The binder covers an extended surface of the nascent polypeptide-associated complex subunit beta from Thermoprotei, running from a largely hydrophobic helix, through a loop, to strands bearing positively charged side chains. The binder itself is a three-helix minibinder of 89 residues. All structures and binding effects here are predicted by computation rather than measured in a laboratory.

Target sequence: MFLSRTPEGSMPEEEKKEEVKEQEQQKKKVDIKALVKLVPPASALKQRTSKAREKRIRLRLKDVKPTQAKINPNLAEQLGITDKLEIAVSGKKFVFEAVKDSSVPENEVHVNEELMRENGISDNTIATVRAHRG

Starting binder: SSRARMVRRIERALRRIIDAYEFIIRLMEQDPNVEVETVMAVEIGLLDALNDMDDEPMLENMPGRRYLKRMADALLARANRVRDERAAQ

Predicted structure:
Amino acid sequence: MFLSRTPEGSMPEEEKKEEVKEQEQQKKKVDIKALVKLVPPASALKQRTSKAREKRIRLRLKDVKPTQAKINPNLAEQLGITDKLEIAVSGKKFVFEAVKDSSVPENEVHVNEELMRENGISDNTIATVRAHRG
Amino acid sequence: SSRARMVRRIERALRRIIDAYEFIIRLMEQDPNVEVETVMAVEIGLLDALNDMDDEPMLENMPGRRYLKRMADALLARANRVRDERAAQ
Repeated sequence: MFLSRTPEGSMPEEEKKEEVKEQEQQKKKVDIKALVKLVPPASALKQRTSKAREKRIRLRLKDVKPTQAKINPNLAEQLGITDKLEIAVSGKKFVFEAVKDSSVPENEVHVNEELMRENGISDNTIATVRAHRG
Repeated sequence: SSRARMVRRIERALRRIIDAYEFIIRLMEQDPNVEVETVMAVEIGLLDALNDMDDEPMLENMPGRRYLKRMADALLARANRVRDERAAQ
């Protein structure tokens, strides 16, 4: 493979330095997906399940009724959500009927696509979810 | 106390997690071909850390909590921008 070298000369030490830099660049080009898998989840640092008042989640824009939000049953339990939930996103607050659905990941809440896009909220936007108490 | 030792252990581990994500985000910012799903996994990890720091009473007085939250929030914003840019390709 041809590698462009700086015009600053060709000494044995520069060849060694250039080779070391290439190895460092190869390390930086390591499979990023693999690196992500090596990072332990912060939730694993504790040995107990806790109740929470609110959580940050990823909004997914799906074919969900505009009055409803689909939420994982375990997340709903952690937040004390029974009938209704609130989504706070982009400075706006929405109230939805909570539909518990085990196919929804615990780090997501699924909402109506048309409604969100009409409000300038795109898929995968980070939002806060909590129980609605009136 | 054992609670205090546990909180310090958790704080050190959270710092390492956040530092690792900063390193990964720097790599993602320089890789135009990084998969959107990989960026989303980083965002999930940062959300997990933020939720832990926000929700756990035992971490309420953790040293450096405000600083680590600011770091995680900033990294999350950087990851969001990468995801948006890669999704637009």

Each step changes the binder and is compared with the reference, the best design so far.

## Step 1: positions 24 and 48

Binder I24 rests against target L35 and V36, while binder D48 hydrogen-bonds to target A42 and S43. Consider I to L at position 24 with D to E at position 48. Predicted affinity is lowered relative to the reference. No reliable pose emerges, so contacts cannot explain why these conservative changes hurt.

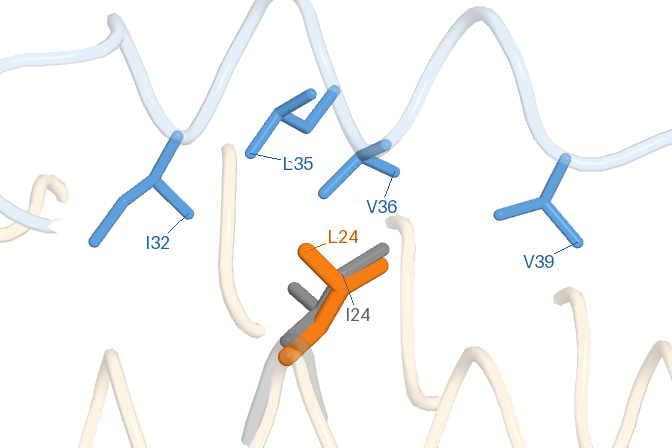
I to L at position 24 near target L35 and V36, with the old side chain gray, the new one orange and target residues blue. Throughout, dashed lines are the polar contacts of just the one model drawn; the text goes by what most predictions agree on, which may be fewer bonds.

## Step 2: positions 48 and 52

D to E at position 48 now accompanies D to Y at position 52. Both aspartates touch target A42, and D52 forms a salt bridge with target K46. In this variant, predicted recognition is about the same, and the reference stays. Binder E48 only grazes the target, while Y52 lies against target A42, L45 and K46 and hydrogen-bonds to the L45 backbone. Added packing may offset lost polar contacts.

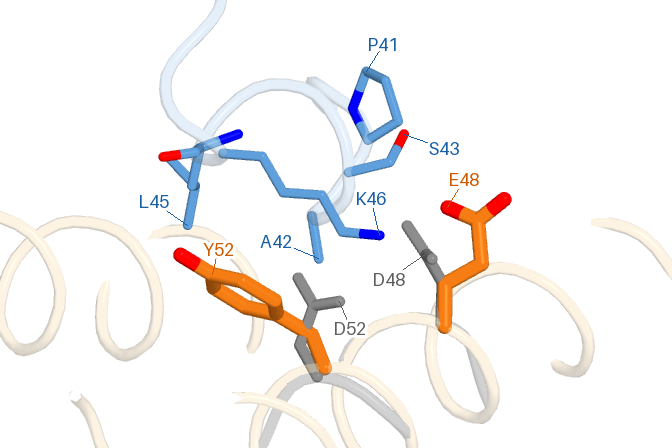
D to E at position 48 and D to Y at position 52 near target A42, S43 and L45, with the old binder overlaid on the new pose.

## Step 3: positions 13 and 28

The changes are A to V at position 13, which touches target L45, and M to R at position 28, which touches target I32. The modelled interaction loses strength against the reference. Its geometry is uncertain, but valine may crowd a close contact, or arginine may suit its nonpolar neighbour poorly.

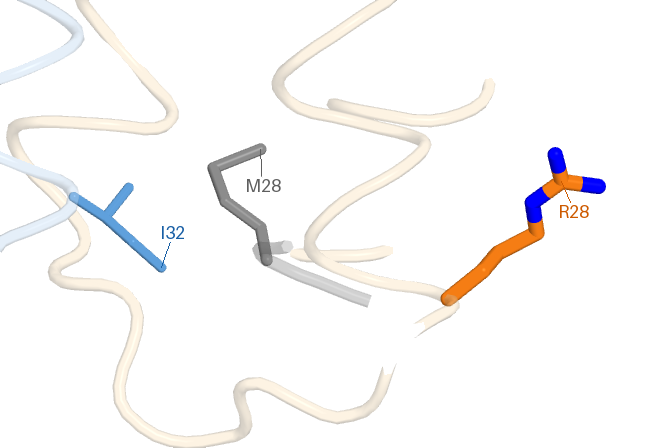
M to R at position 28 near target I32, with the variant overlaid on the earlier pose.

## Step 4: positions 50 and 56

Binder L50 contacts target R56, and binder E56 touches target K46 and hydrogen-bonds to S50. Consider L to P at position 50 with E to L at position 56, a pair that tends to worsen predicted binding. No dependable pose results. Proline lacks a backbone amide hydrogen and may disrupt the second helix.

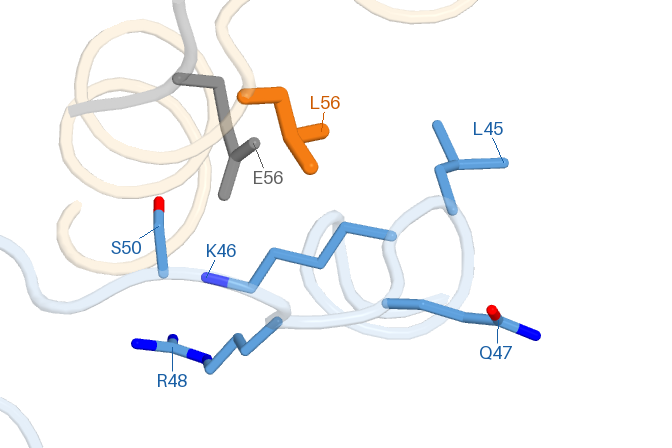
E to L at position 56 near target K46, Q47 and S50.

## Step 5: positions 51 and 83

This step makes N to K at position 51 and R to F at position 83. The old residues hydrogen-bond to the backbones of target R56 and N124, respectively. The binder is expected to bind less avidly. Its placement is unresolved, though both bonds are at risk, and lysine would face an already positive strand.

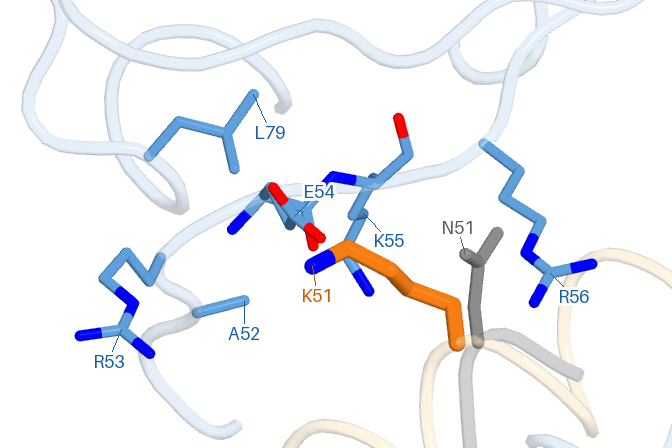
N to K at position 51 near target K55 and R56, with the variant overlaid on the earlier pose.

## Step 6: positions 38 and 54

Binder T38 touches target I32, and binder D54 pairs with target R56. After T to D at position 38 and D to E at position 54, the binder is predicted to bind much as before, so neither is kept. Binder E54 preserves the salt bridge and D38 makes one with target K33, perhaps gaining little because water competes for both charges.

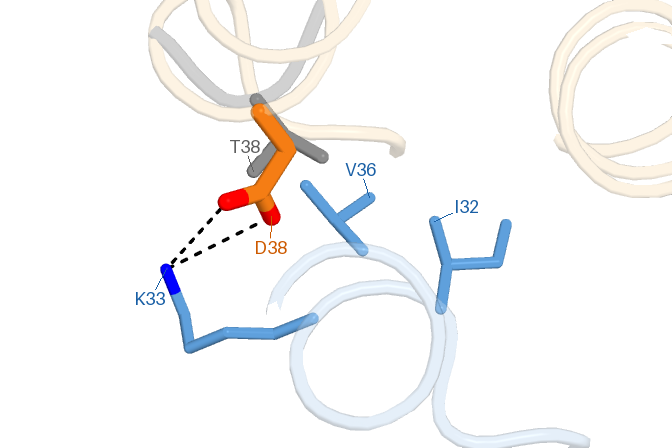
T to D at position 38 near target I32 and K33.

## Step 7: positions 52 and 56

Consider D to Y at position 52 with E to V at position 56, replacing acidic residues that both contact target K46. Predicted affinity is greatly raised, and this variant becomes the reference. Binder Y52 covers target A42, S43 and L45, V56 meets target Q47, and binder D55 gains a backbone hydrogen bond with target S50. Uncharged packing probably suits this loop better, though neither change is tested alone.

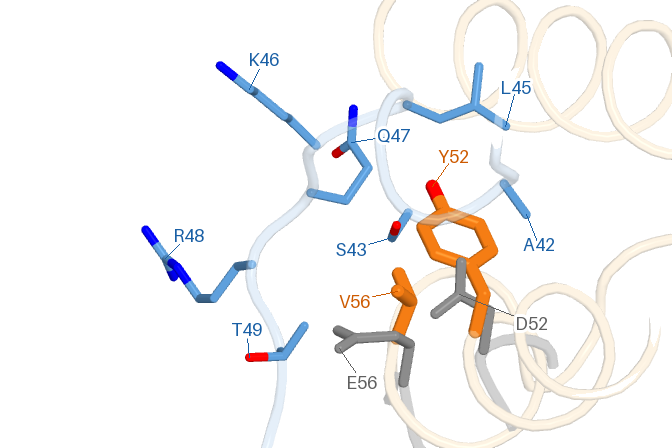
D to Y at position 52 and E to V at position 56 near target A42, S43, L45 and Q47.

## Step 8: positions 48 and 49

Next come D to W at position 48, the hydrogen-bond partner of target A42 and S43, and A to V at position 49, which brushes A42. Predicted recognition is poorer. Binder W48 leans on target A42 and L45, while V49 makes no lasting contact. Aspartate can accept hydrogen bonds from exposed amides at the start of a helix, a role that bulk probably cannot replace.

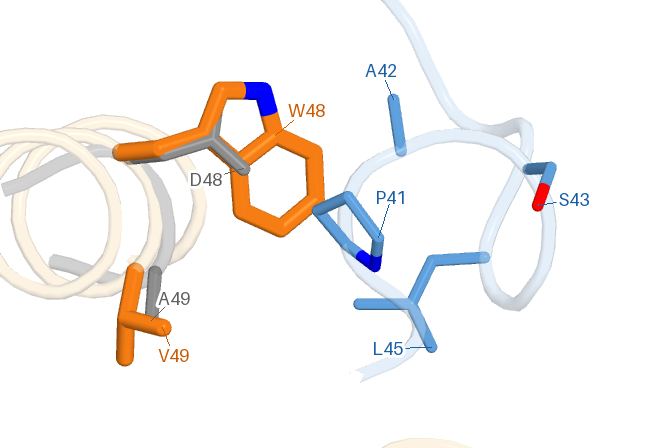
D to W at position 48 and A to V at position 49 near target A42, S43 and L45.

## Step 9: positions 10 and 40

The changes are I to W at position 10, which touches target Q47, and M to Q at position 40, which has packing and a backbone hydrogen bond with target R58. The computed interaction loses strength. Binder W10 meets target L45 instead, and Q40 scarcely reaches R58. A looser hold on that strand may be responsible.

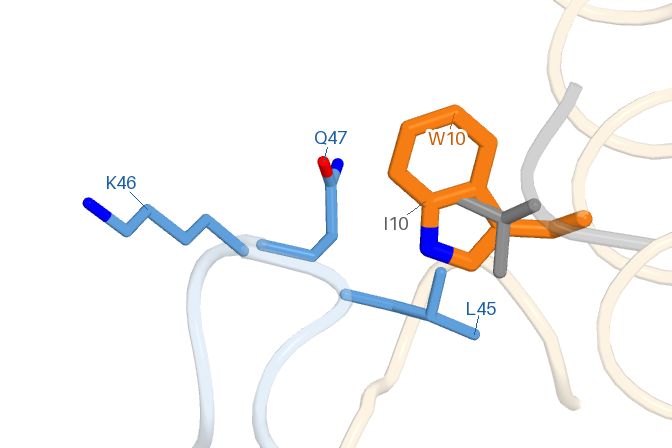
I to W at position 10 near target L45 and Q47.

## Step 10: positions 48 and 49

Binder D48 bonds to target A42 and S43, with binder A49 just reaching A42. Consider D to L at position 48 with A to K at position 49, which tends to worsen modelled binding. Neither new residue holds a contact, the pose shifts, and the binder's first helix loses contacts with target L45 and Q47. Losing the aspartate's hydrogen bonds may let the binder slip.

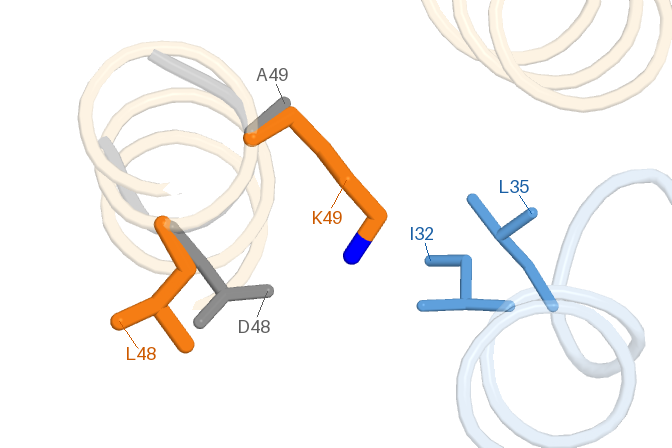
D to L at position 48 and A to K at position 49, with target I32 and L35 and the old binder overlaid on the new pose.

## Step 11: positions 14 and 83

Binder L14 contacts target L45, and binder R83 contacts target N124 near the like-charged R58. With L to F at position 14 and R to E at position 83, the binder is expected to bind far less avidly. Binder F14 moves to target A42, E83 finds no steady partner, and some packing on target I32 disappears. The larger ring may disturb the fit, or arginine's packing may outweigh its repulsion.

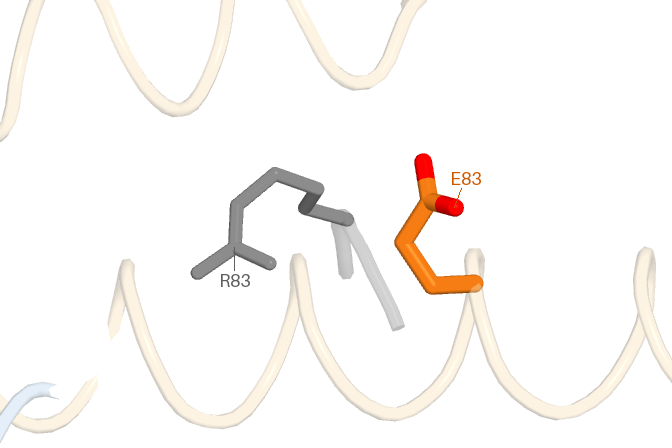
R to E at position 83, with the old binder overlaid on the new pose.

## Step 12: positions 47 and 84

Binder L47 lies against target R56 and I126, while binder D84 has no stable contact. After L to A at position 47 and D to Q at position 84, the binder is predicted to bind far tighter and becomes the reference. Binder A47 still touches I126, Q84 meets target S122, and binder R83 hydrogen-bonds to S122, although M40 and E43 of the binder give up contacts with target R58. The smaller alanine may let the surfaces settle together, and glutamine may extend the interface, but their shares cannot be separated.

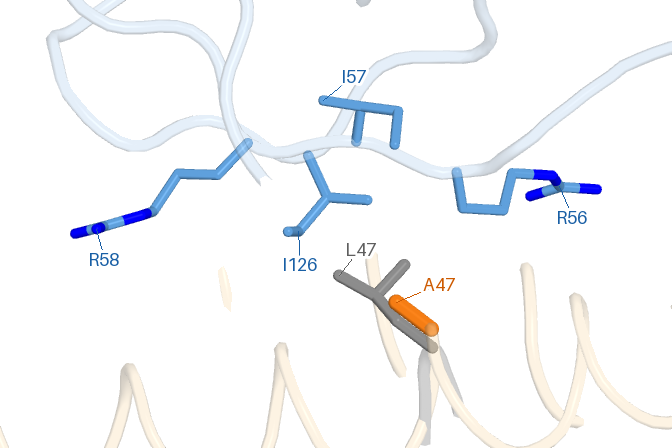
L to A at position 47 near target R56, R58 and I126.

## Step 13: positions 51 and 54

Binder N51 hydrogen-bonds to the target R56 backbone, and binder D54 sits near the like-charged target E54. Consider N to E at position 51 with D to T at position 54. Predicted affinity is sharply lowered, and no trustworthy pose remains. Unlike asparagine, glutamate has no side-chain hydrogen-bond donor, which may matter at this strand.

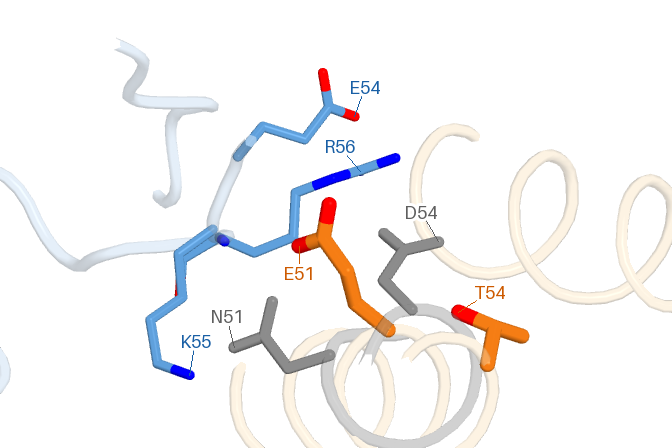
N to E at position 51 and D to T at position 54 near target E54, K55 and R56, with the variant overlaid on the earlier pose.

## Step 14: positions 20 and 54

A to I at position 20, against target V39, accompanies D to P at position 54, near target E54. Predicted recognition is poorer. Binder I20 keeps the V39 contact, P54 has no steady partner, and binder D48 loses a hydrogen bond to target S43. Either crowding or proline's distortion of the helix could be the cause.

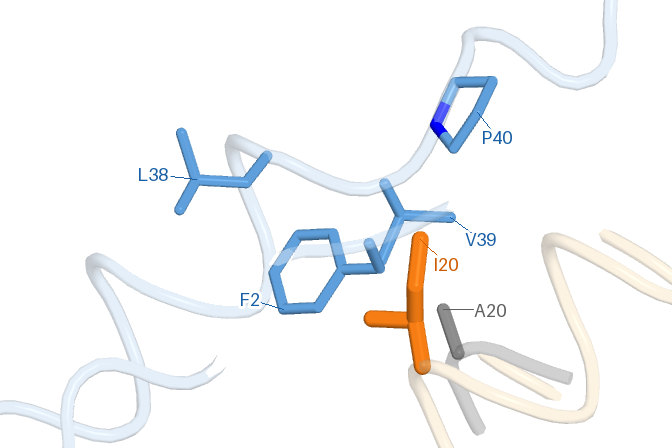
A to I at position 20 near target L38, V39 and P40.

## Step 15: positions 43 and 50

The changes are E to R at position 43, which grazes target I126, and L to F at position 50, which rests on target R56. The modelled interaction loses much of its strength. The binder shifts, and neither new residue stays engaged. Arginine may be repelled by the positive strand, or phenylalanine may fit badly.

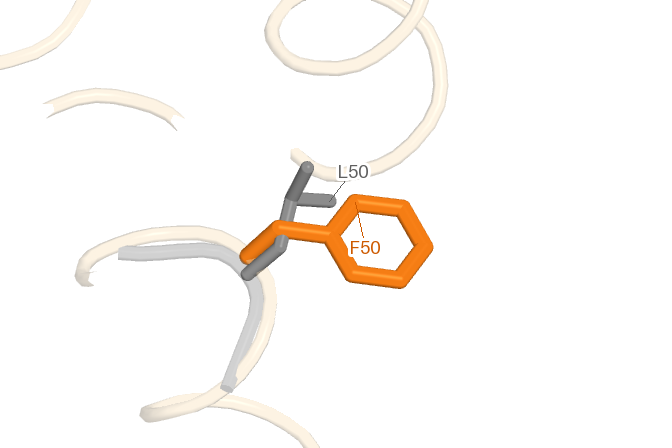
L to F at position 50, with the old binder overlaid on the new pose.

## Step 16: positions 48 and 54

Binder D48 still bonds to target A42 and S43, and binder D54 neighbours target E54. With D to L at position 48 and D to L at position 54, the binder is expected to bind far less avidly. It cannot be placed reliably, but leucine's inability to make the hydrogen bonds at position 48 is again a plausible cause.

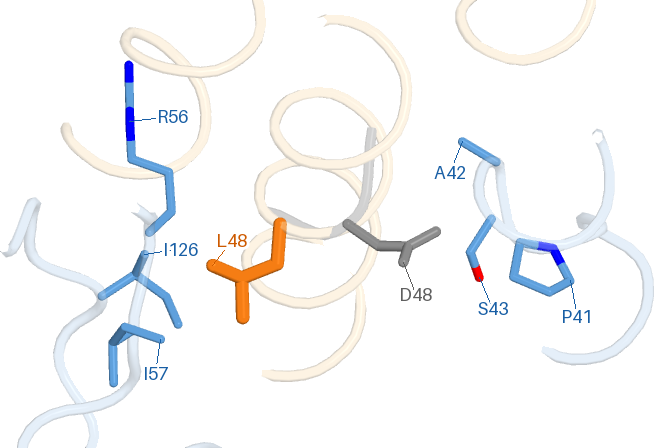
D to L at position 48 near target A42 and S43, with the variant overlaid on the earlier pose.

## What the target wants

The best design is that of step 12, predicted to bind far better than the start. It carries A47, Y52, V56 and Q84.

Final binder: SSRARMVRRIERALRRIIDAYEFIIRLMEQDPNVEVETVMAVEIGLADALNYMDDVPMLENMPGRRYLKRMADALLARANRVRQERAAQ

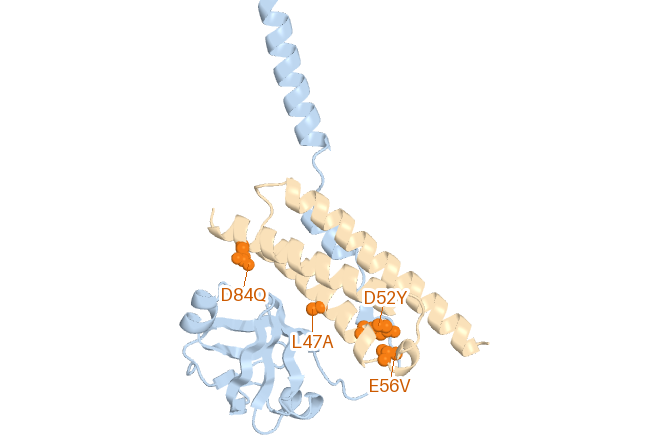
The final complex, with the target pale blue, the binder pale orange and side chains that differ from the start as orange spheres.

The predictions favor a largely nonpolar first-helix face, with binder A13, L14, I17, A20, Y21, I24, L27 and M28 covering target I32, L35, V36, V39 and L45. Along the target's loop, they favor an aromatic residue at binder position 52 paired with a small hydrophobic one at 56. Near target I126 and S122, they favor a small residue at 47 paired with a neutral amide at 84.

They also favor keeping binder D48 for hydrogen bonds to target A42 and S43, binder L50, N51 and D73 around target R56, and binder R83 beside target S122 to N124. They disfavor hydrophobic replacements at 48, charges at 51, prolines in the second helix and extra bulk on the first helix's contact face. Because the changes come in pairs, each single-position preference remains an inference.